Q: What are the target and the starting design?

A: The target is a putative transcriptional regulator from Salmonella enterica, possibly a single domain of it, and the binder is a nanobody, numbered sequentially along its chain. Every structure and every verdict on binding here is a computed prediction, not a measurement.

Target: MSEGFRNELEALAAPSREHRRLEAGVMKALLVQLCDGHYLSVAVMEILLGRKAQSIRQNYLKPMVDSKQLKLAFPNKPNSPKQGYTLS

Starting nanobody: DVQLVESGGGLVQPGGSLRLSCAASGDILRFLTLGWYRQAPGKQRELVATINYVGITNYADSVKGRFTISRDNAKNTVYLQMNSLRPEDTAVYYCNAGRRLAVGIYRDYWGQGTLVTVSS

In silico complex, binder last:
């Protein structure tokens, strides 16, 4: 991940780090922006969003994959430690 | 590939209201900014209102307190509620969406416009 790409993602995710709570719709919009055009791991999202990986996975990533808004890098290994998420 | 289609324009008397709609062919969550611009005859296109990906709005001074931008993510639609309309609001109104394609690369999409005429 280039430094310019990292800086852009950090700027996009800033509202999540700056506010203890965001509306679920705002968090969903934020995740859509982060995952558009590339794969991100939940570990990277945890850093960018300032939220626990389990919370991100349970509250947003799983429902968004189930509704086919996101897709997995490794759909046959859903629990892979290398798993990534992108927009469908 | 992304198409924006405005509707809701028409003829209205001063003091009246209109609600413009902009239907997007894709998921509007993919846009950093959604907005409305207008162009009156012989004038340059000007910003009316924007709403960003986290819901922060911005308005031109000339419309503050009278116009409200909103969006319905489930319907992939952006709205402009226009109240207390004046003849100076007469223009073609354009929906705009801005998307980040890659680092430092942005693309704007525009609708074809919908005419609003405010006249007695």
């Amino acid at each position: 991940m280039s430094e310019g790409f990292r800086n852009e993602l950090e700027a996009l995710a800033a509202p999540s780090r700056e506010h203890r709570r965001l509306e679920a719709g705002v968090m969903k919009a934020l995740l859509v922006q982060l995952c558009d055009g590339h794969y991100l791991s939940v570990a990277v999202m945890e850093i960018l969003l300032g939220r626990k990986a389990q919370s991100i996975r349970q509250n947003y990533l799983k429902p968004m994959v189930d509704s086919k808004q996101l897709k997995l890098a490794f759909p046959n290994k859903p629990n892979s430690p290398k798993q990534g998420y992108t927009l469908s | 590939d992304v198409q924006l289609v405005e509707s809701g324009g028409g003829l209205v008397q001063p003091g009246g209201s209109l609600r413009l709609s902009c239907a997007a062919s894709g998921d509007i969550l993919r846009f950093l900014t959604l907005g409305w611009y207008r162009q009156a005859p012989g004038k340059q296109r000007e910003l009316v209102a924007t709403i960003n990906y986290v819901g922060i709005t911005n308005y031109a001074d000339s419309v503050k307190g009278r116009f409200t931008i909103s969006r319905d993510n489930a319907k992939n639609t952006v709205y402009l509620q226009m109240n207390s309309l004046r003849p100076e609001d007469t223009a073609v109104y354009y929906c705009n969406a801005g998307r980040r394609l890659a680092v430092g690369i942005y693309r704007d999409y525009w609708g074809q416009g919908t005419l609003v005429t405010v006249s007695s």

Q: How does the nanobody sit?

A: All three CDR loops reach a largely helical face. In CDR1, Asp27 hydrogen-bonds to target Gln69, and Leu29 lies against target Lys28, Ala29 and Val32. The backbones of binder Leu29 and Arg30 bond to target Gln33, which binder Leu32 also touches. Arg30 adds a salt bridge to target Asp36 and rests on target Leu87.

In CDR2, Tyr53 meets target Leu12 and Gln33, bonding to the Leu12 backbone, while Val54 covers target Pro15 and Val26. In CDR3, Arg99 pairs with target Asp36, Arg100 pairs with target Glu8 and bonds to the Gln33 backbone, Val103 lies over target Gly4 and Phe5, and Tyr106 bonds to Glu8.

Q: Changes are all in the binder, each variant being compared with the best design so far, the parent sequence. What does Arg30→Ser/Val103→Pro do?

A: It scores far below the parent sequence, with no reliable pose. Serine is too short for Arg30's bridge to target Asp36, and proline may distort CDR3 where it covers target Gly4 and Phe5. Either could be responsible.

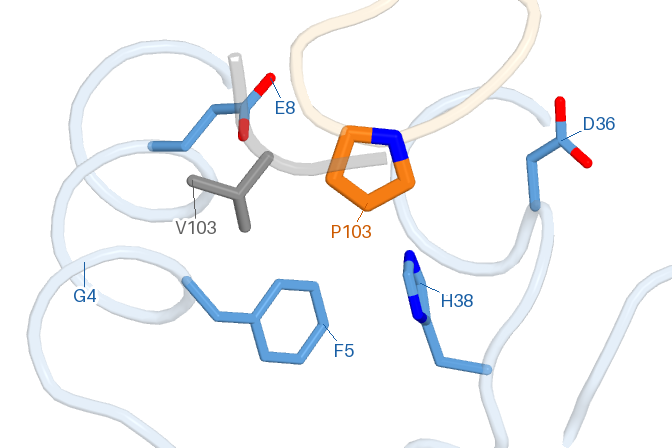
Val103→Pro near target Gly4, Phe5 and Glu8, with the old side chain gray, the new one orange and target residues blue. The close-ups each come from a single predicted structure, whose polar contacts are dashed; only those that persist from model to model count as bonds in the text.

Q: What about Arg30→Ile/Ala102→Gly?

A: The pair is predicted to be helpful and is carried forward. Ile30 keeps the backbone bond to target Gln33 but gives up Asp36 and Leu87, so that salt bridge appears dispensable. Gly102, like the alanine, only grazes target Glu8. Elsewhere, binder Arg100 gains contact with target Leu12, and binder Leu32 loosens from Gln33.

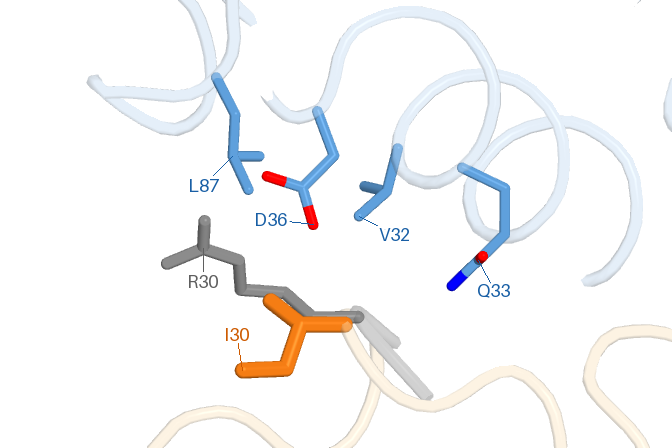
Arg30→Ile with target Val32, Gln33, Asp36 and Leu87.

Q: And Phe31→Asp, in CDR1?

A: That is predicted to be very harmful, and no dependable pose emerges. Phe31 only brushes target Gln33, so lost contacts explain little. Its ring may support the loop's shape in a way a small, charged side chain cannot.

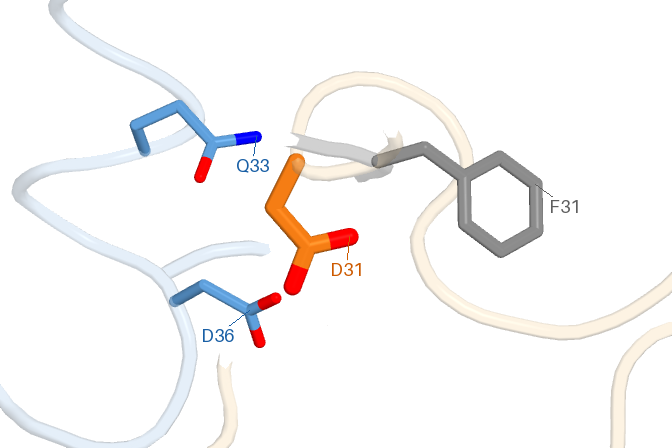
Phe31→Asp laid onto the earlier pose, near target Gln33 and Asp36.

Q: How does Phe31→Met/Gly104→Ile fare?

A: It is far inferior by the score, and its placement is uncertain. The original residues only skim target Gln33 and Glu8, respectively. Methionine is hydrophobic but lacks the ring, and branched isoleucine restricts a flexible CDR3 backbone, so either loop might be misshapen.

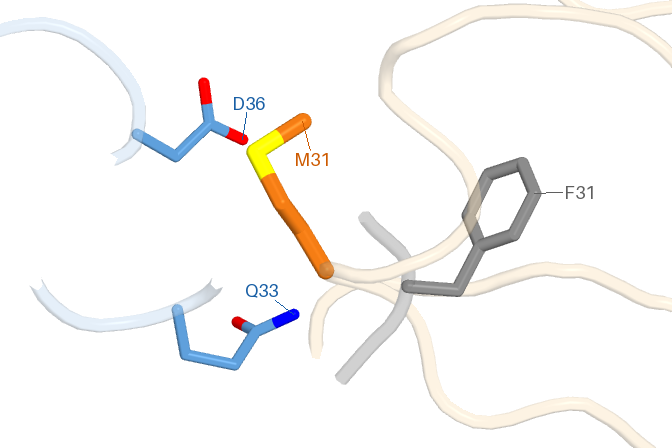
Phe31→Met laid onto the earlier pose, beside target Gln33 and Asp36.

Q: What happens with Ile30→Asn?

A: The variant is predicted to bind much more weakly, with no trustworthy pose. Ile30 bonds to target Gln33 through its backbone, which asparagine could also do in principle. The contacts leave this unexplained, though a short polar side chain may favor another loop shape.

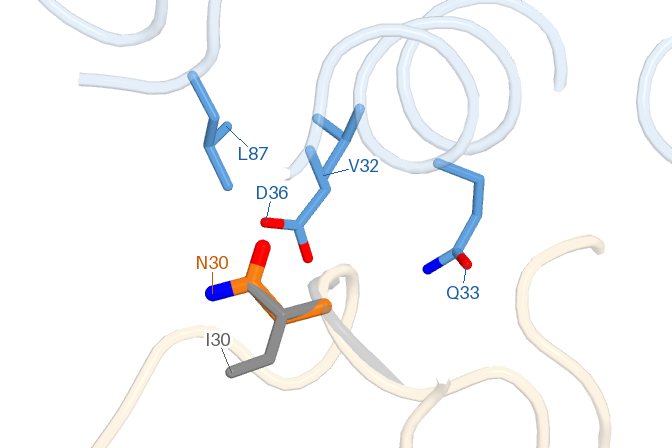
Ile30→Asn laid onto the earlier pose, near target Val32, Gln33 and Asp36.

Q: And Gly55→Leu, in CDR2?

A: This scores above the parent sequence and replaces it. Glycine makes no lasting contact, whereas leucine reaches target Val26, which binder Val54 already touches. It plausibly extends that hydrophobic patch and shields more of it from water.

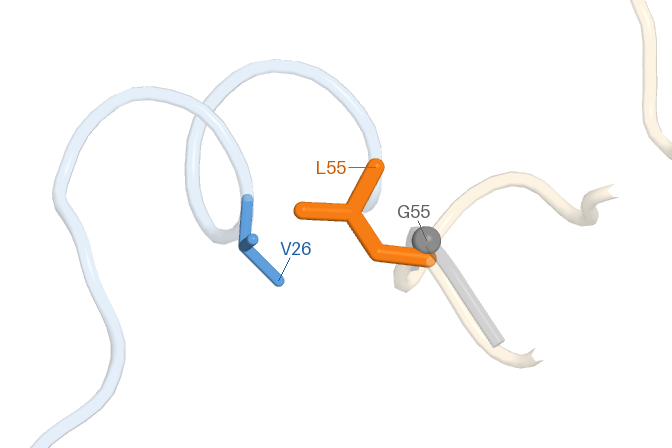
Gly55→Leu with target Val26.

Q: What comes of Phe31→Leu/Leu55→Pro/Arg99→Lys?

A: Together they are predicted to be very harmful, leaving the pose unresolved. In the parent sequence, Phe31 now makes a backbone bond to target Gln33, Leu55 covers target Val26, and Arg99 pairs with target Asp36. Proline constrains the backbone and lysine lacks arginine's forked tip, but no single change can be blamed.

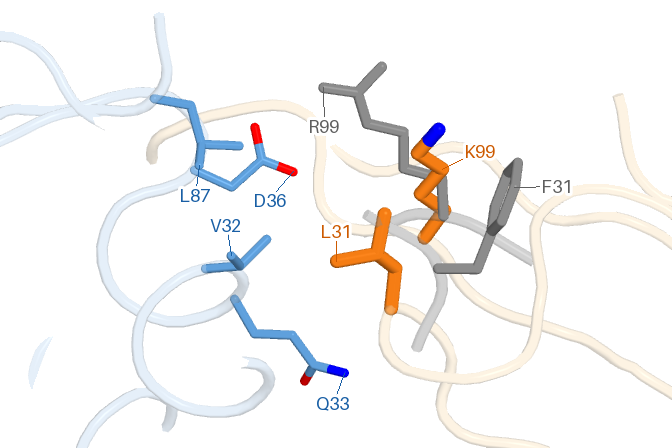
Phe31→Leu/Arg99→Lys near target Val32, Gln33 and Asp36.

Q: How about Leu32→Lys/Ile105→Thr?

A: The variant is superior by the score and becomes the parent sequence. Binder Leu32 only grazes target Leu12 and Gln33, while lysine settles against Leu12, probably using its long hydrocarbon stem. Position 105 in CDR3 has no stable contact either way, though threonine's share of the gain is unknown.

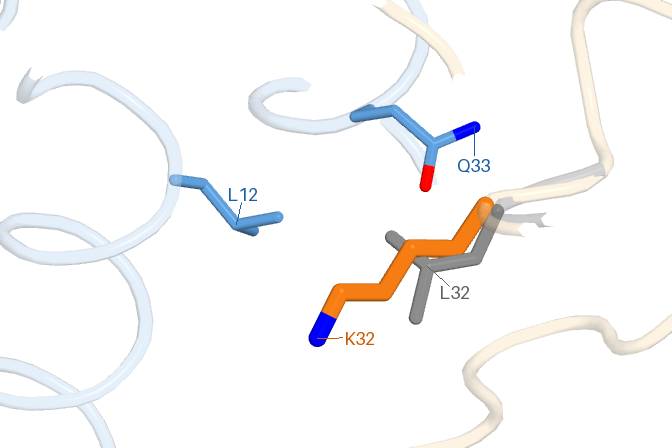
Leu32→Lys with target Leu12 and Gln33.

Q: What does Ile30→Arg, restoring the starting residue, do?

A: It scores below the parent sequence. Arginine keeps the backbone bond to target Gln33 and recovers both the Asp36 salt bridge and the Leu87 contact, so extra contacts do not guarantee a gain. With binder Arg99 already pairing with Asp36, another arginine may add too little to offset being immobilized.

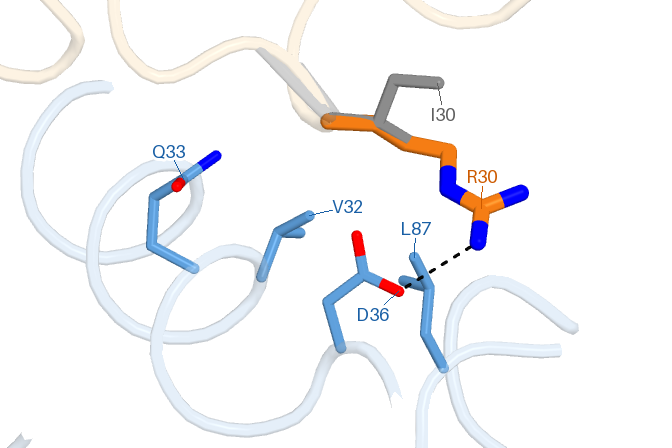
Ile30→Arg with target Gln33, Asp36 and Leu87.

Q: And Tyr53→Gln/Leu55→Asn?

A: Predicted binding is much weaker, and no convincing pose is found. Tyr53 bonds to the target Leu12 backbone and lies against target Leu12, Leu30 and Gln33, while Leu55 covers target Val26. Polar amides probably suit this largely hydrophobic surface poorly.

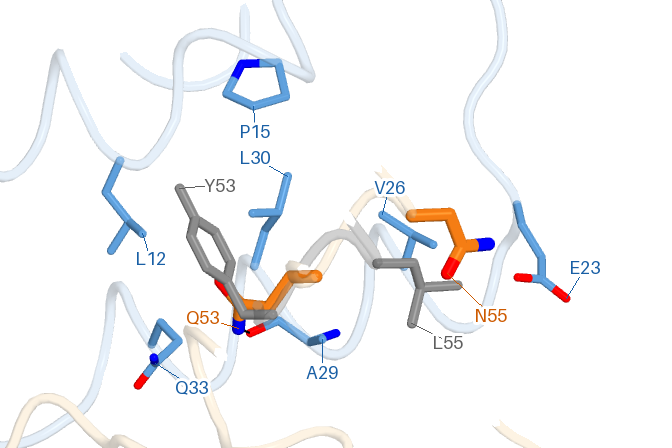
Tyr53→Gln/Leu55→Asn near target Leu12, Val26, Leu30 and Gln33.

Q: What is the result of Asp27→Ile/Arg99→Lys/Arg100→Asn?

A: It falls far below the parent sequence in score and has no settled pose. Isoleucine cannot make Asp27's hydrogen bond to target Gln69, and lysine may alter the bridge to target Asp36. Asparagine lacks the charge Arg100 offers target Glu8 and its long reach across Leu12 and Gln33. Any of these could matter.

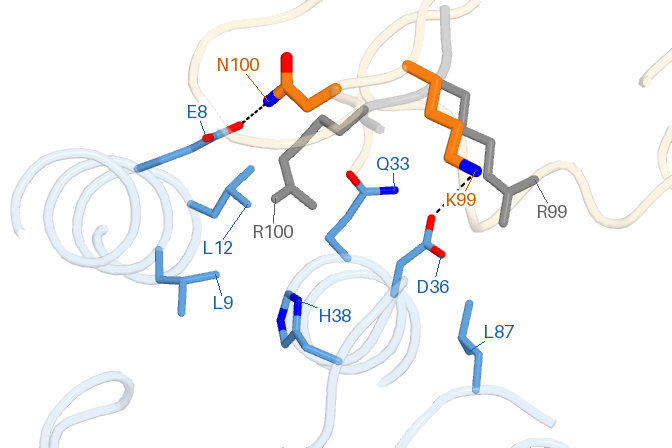
Arg99→Lys/Arg100→Asn near target Glu8, Leu12, Gln33 and Asp36.

Q: What about Leu55→Gly/Thr57→Ile?

A: This pair is inferior by the score. Glycine gives up the contact with target Val26, and position 57 in CDR2 makes no steady contact with either side chain. That fits the earlier gain from leucine, although Ile57 may also contribute.

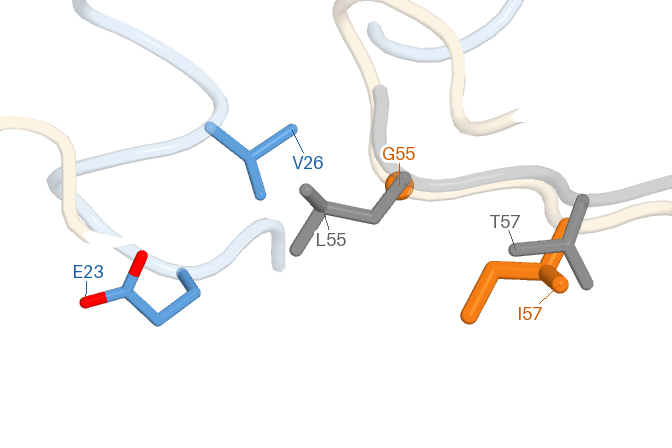
Leu55→Gly/Thr57→Ile with target Glu23 and Val26.

Q: And Leu55→His/Gly102→Glu/Gly104→Arg?

A: The combination is predicted to be very harmful, with no reliable placement. Histidine is a more polar partner for target Val26 than leucine. Both glycines skim target Glu8, so large side chains might crowd CDR3, and Glu102 would bring like charges together.

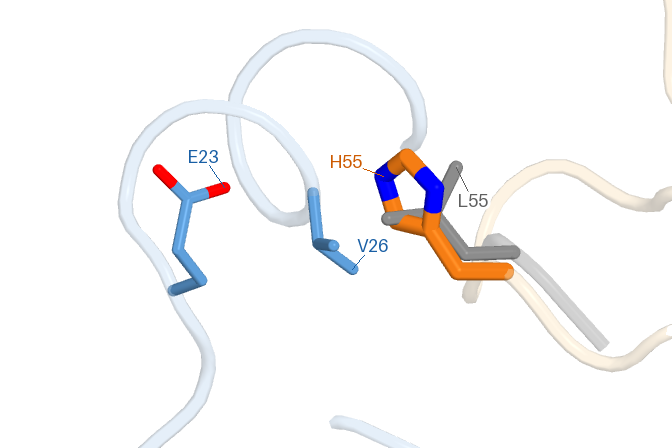
Leu55→His near target Glu23 and Val26.

Q: How does Leu29→Ile/Arg99→Val turn out?

A: It scores far below the parent sequence, and the nanobody adopts a different pose. Ile29 holds none of leucine's contacts with target Lys28, Ala29, Val32 and Gln33. Val99, short and uncharged, loses target Asp36 and only brushes Gln33. Since the whole binder moves, even the loss at position 29 could stem from either change.

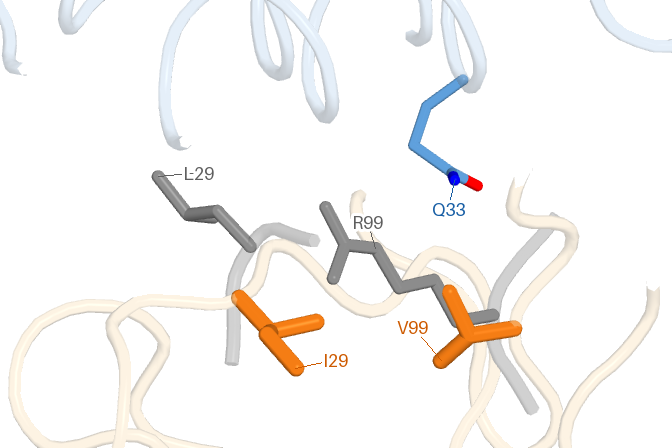
Leu29→Ile/Arg99→Val near target Gln33, with the old binder laid onto the new pose.

Q: What does Asn52→Asp/Gly98→Ile/Leu101→Arg do?

A: It is predicted to bind more tightly and is kept as the parent sequence. None of these CDR2 and CDR3 positions contacts the target steadily, before or after, but binder Gly104 gains a backbone bond to target Glu8. The effect may be indirect, through loop shape, and cannot be assigned to one change.

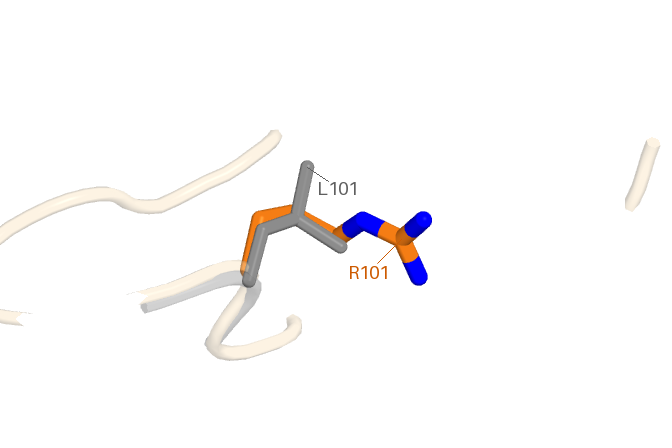
Leu101→Arg, with no target residue close enough to be drawn.

Q: And Ile30→Ser/Phe31→Thr/Val54→Tyr?

A: This variant is far inferior by the score and lacks a credible pose. Small polar residues replace the hydrophobic CDR1 pair whose backbones bond to target Gln33. Tyrosine may also be too bulky where Val54 fits against target Pro15 and Val26.

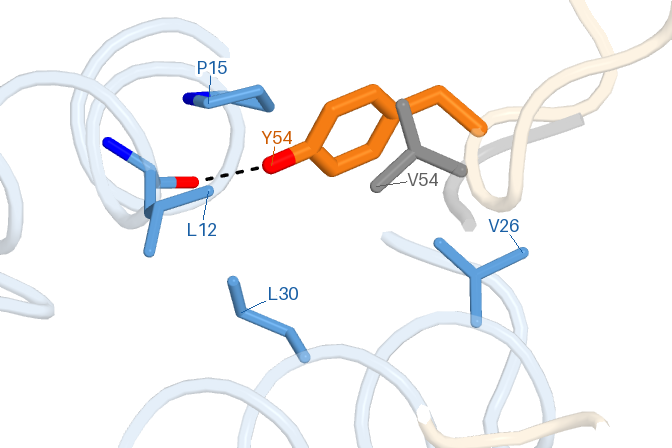
Val54→Tyr near target Leu12, Pro15, Val26 and Leu30.

Q: What about Ile30→Arg/Lys32→Leu/Thr33→Ile?

A: These CDR1 changes score far below the parent sequence. Arg30 again reaches target Asp36 and Leu87, binder Leu32 retreats to a faint touch on target Leu12 and Gln33, and binder position 33 still has no steady contact. The direction agrees with earlier results at positions 30 and 32, but the contacts hardly explain the size.

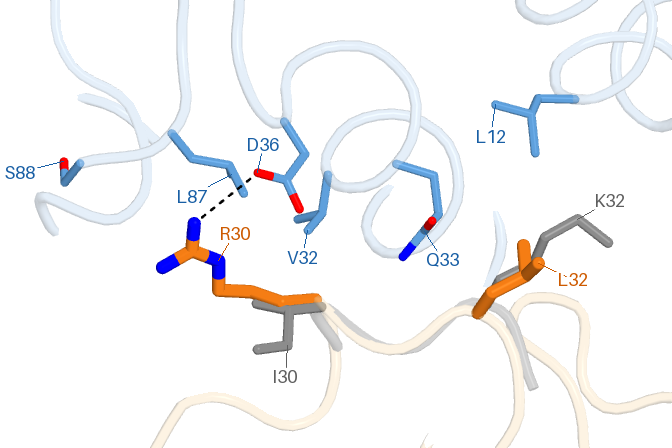
Ile30→Arg/Lys32→Leu with target Leu12, Gln33, Asp36 and Leu87.

Q: How does Leu29→Asp do?

A: It is predicted to be harmful. Aspartate still touches target Ala29 and Val32 and keeps the backbone bond to Gln33, but it loses target Lys28 despite their opposite charges. Binder Phe31 also loses its bond to Gln33. This spot seems to prefer leucine's hydrophobic bulk.

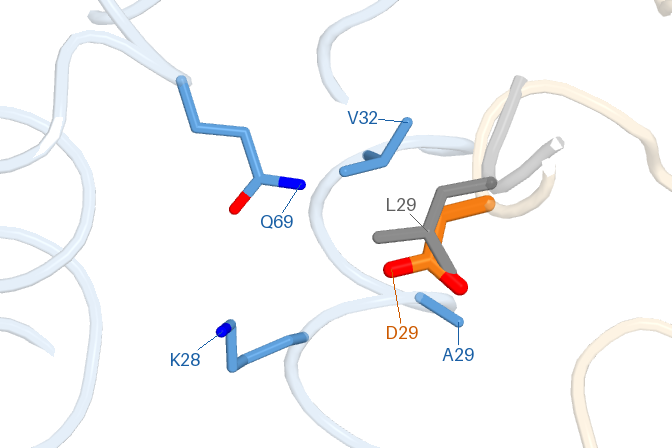
Leu29→Asp with target Lys28, Ala29 and Val32.

Q: And Phe31→Glu/Gly104→Tyr?

A: Predicted binding is far weaker, with no dependable pose. Phe31 and Gly104 bond through their backbones to target Gln33 and Glu8, respectively. A charge replacing the ring, or a ring replacing glycine, might bend either loop away from its partner.

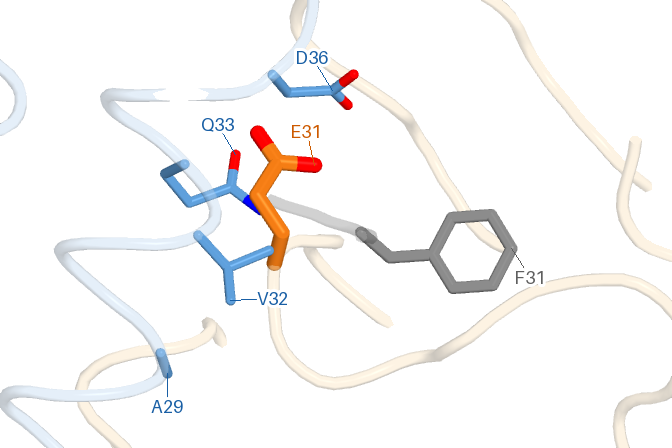
Phe31→Glu laid onto the earlier pose, near target Val32, Gln33 and Asp36.

Q: Which design is best overall?

A: The one carrying Arg30→Ile/Leu32→Lys/Asn52→Asp/Gly55→Leu/Gly98→Ile/Leu101→Arg/Ala102→Gly/Ile105→Thr. It scores far above the starting design, and its interface is predicted with confidence.

Final nanobody: DVQLVESGGGLVQPGGSLRLSCAASGDILIFKTLGWYRQAPGKQRELVATIDYVLITNYADSVKGRFTISRDNAKNTVYLQMNSLRPEDTAVYYCNAIRRRGVGTYRDYWGQGTLVTVSS

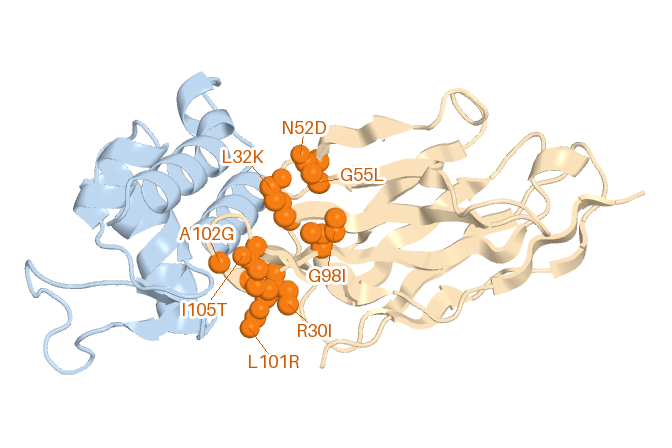
The whole final complex, target pale blue and binder pale orange, with side chains that differ from the start as orange spheres.

Q: What does this target want from a binder?

A: The predictions favor hydrophobic cover for its helices: binder Leu29 on target Lys28, Ala29 and Val32, Tyr53 on target Leu12 and Leu30, Val54 on target Pro15 and Val26, Leu55 on Val26, and Val103 on target Gly4 and Phe5. Binder Lys32 adds a long stem against Leu12.

They also favor polar anchors, with binder Arg99 at target Asp36, Arg100 and the Gly104 backbone at target Glu8, Asp27 at target Gln69, and the backbone of binder positions 29 to 31 at target Gln33. Many of these positions are changed only in combination, so their separate weights are uncertain.

The predictions argue against aspartate at binder position 29, arginine or asparagine in place of Ile30, and glycine at 55. Every variant replacing Phe31 or Gly104 scores far lower, although only Phe31→Asp isolates the effect, so even residues with little direct contact appear worth preserving.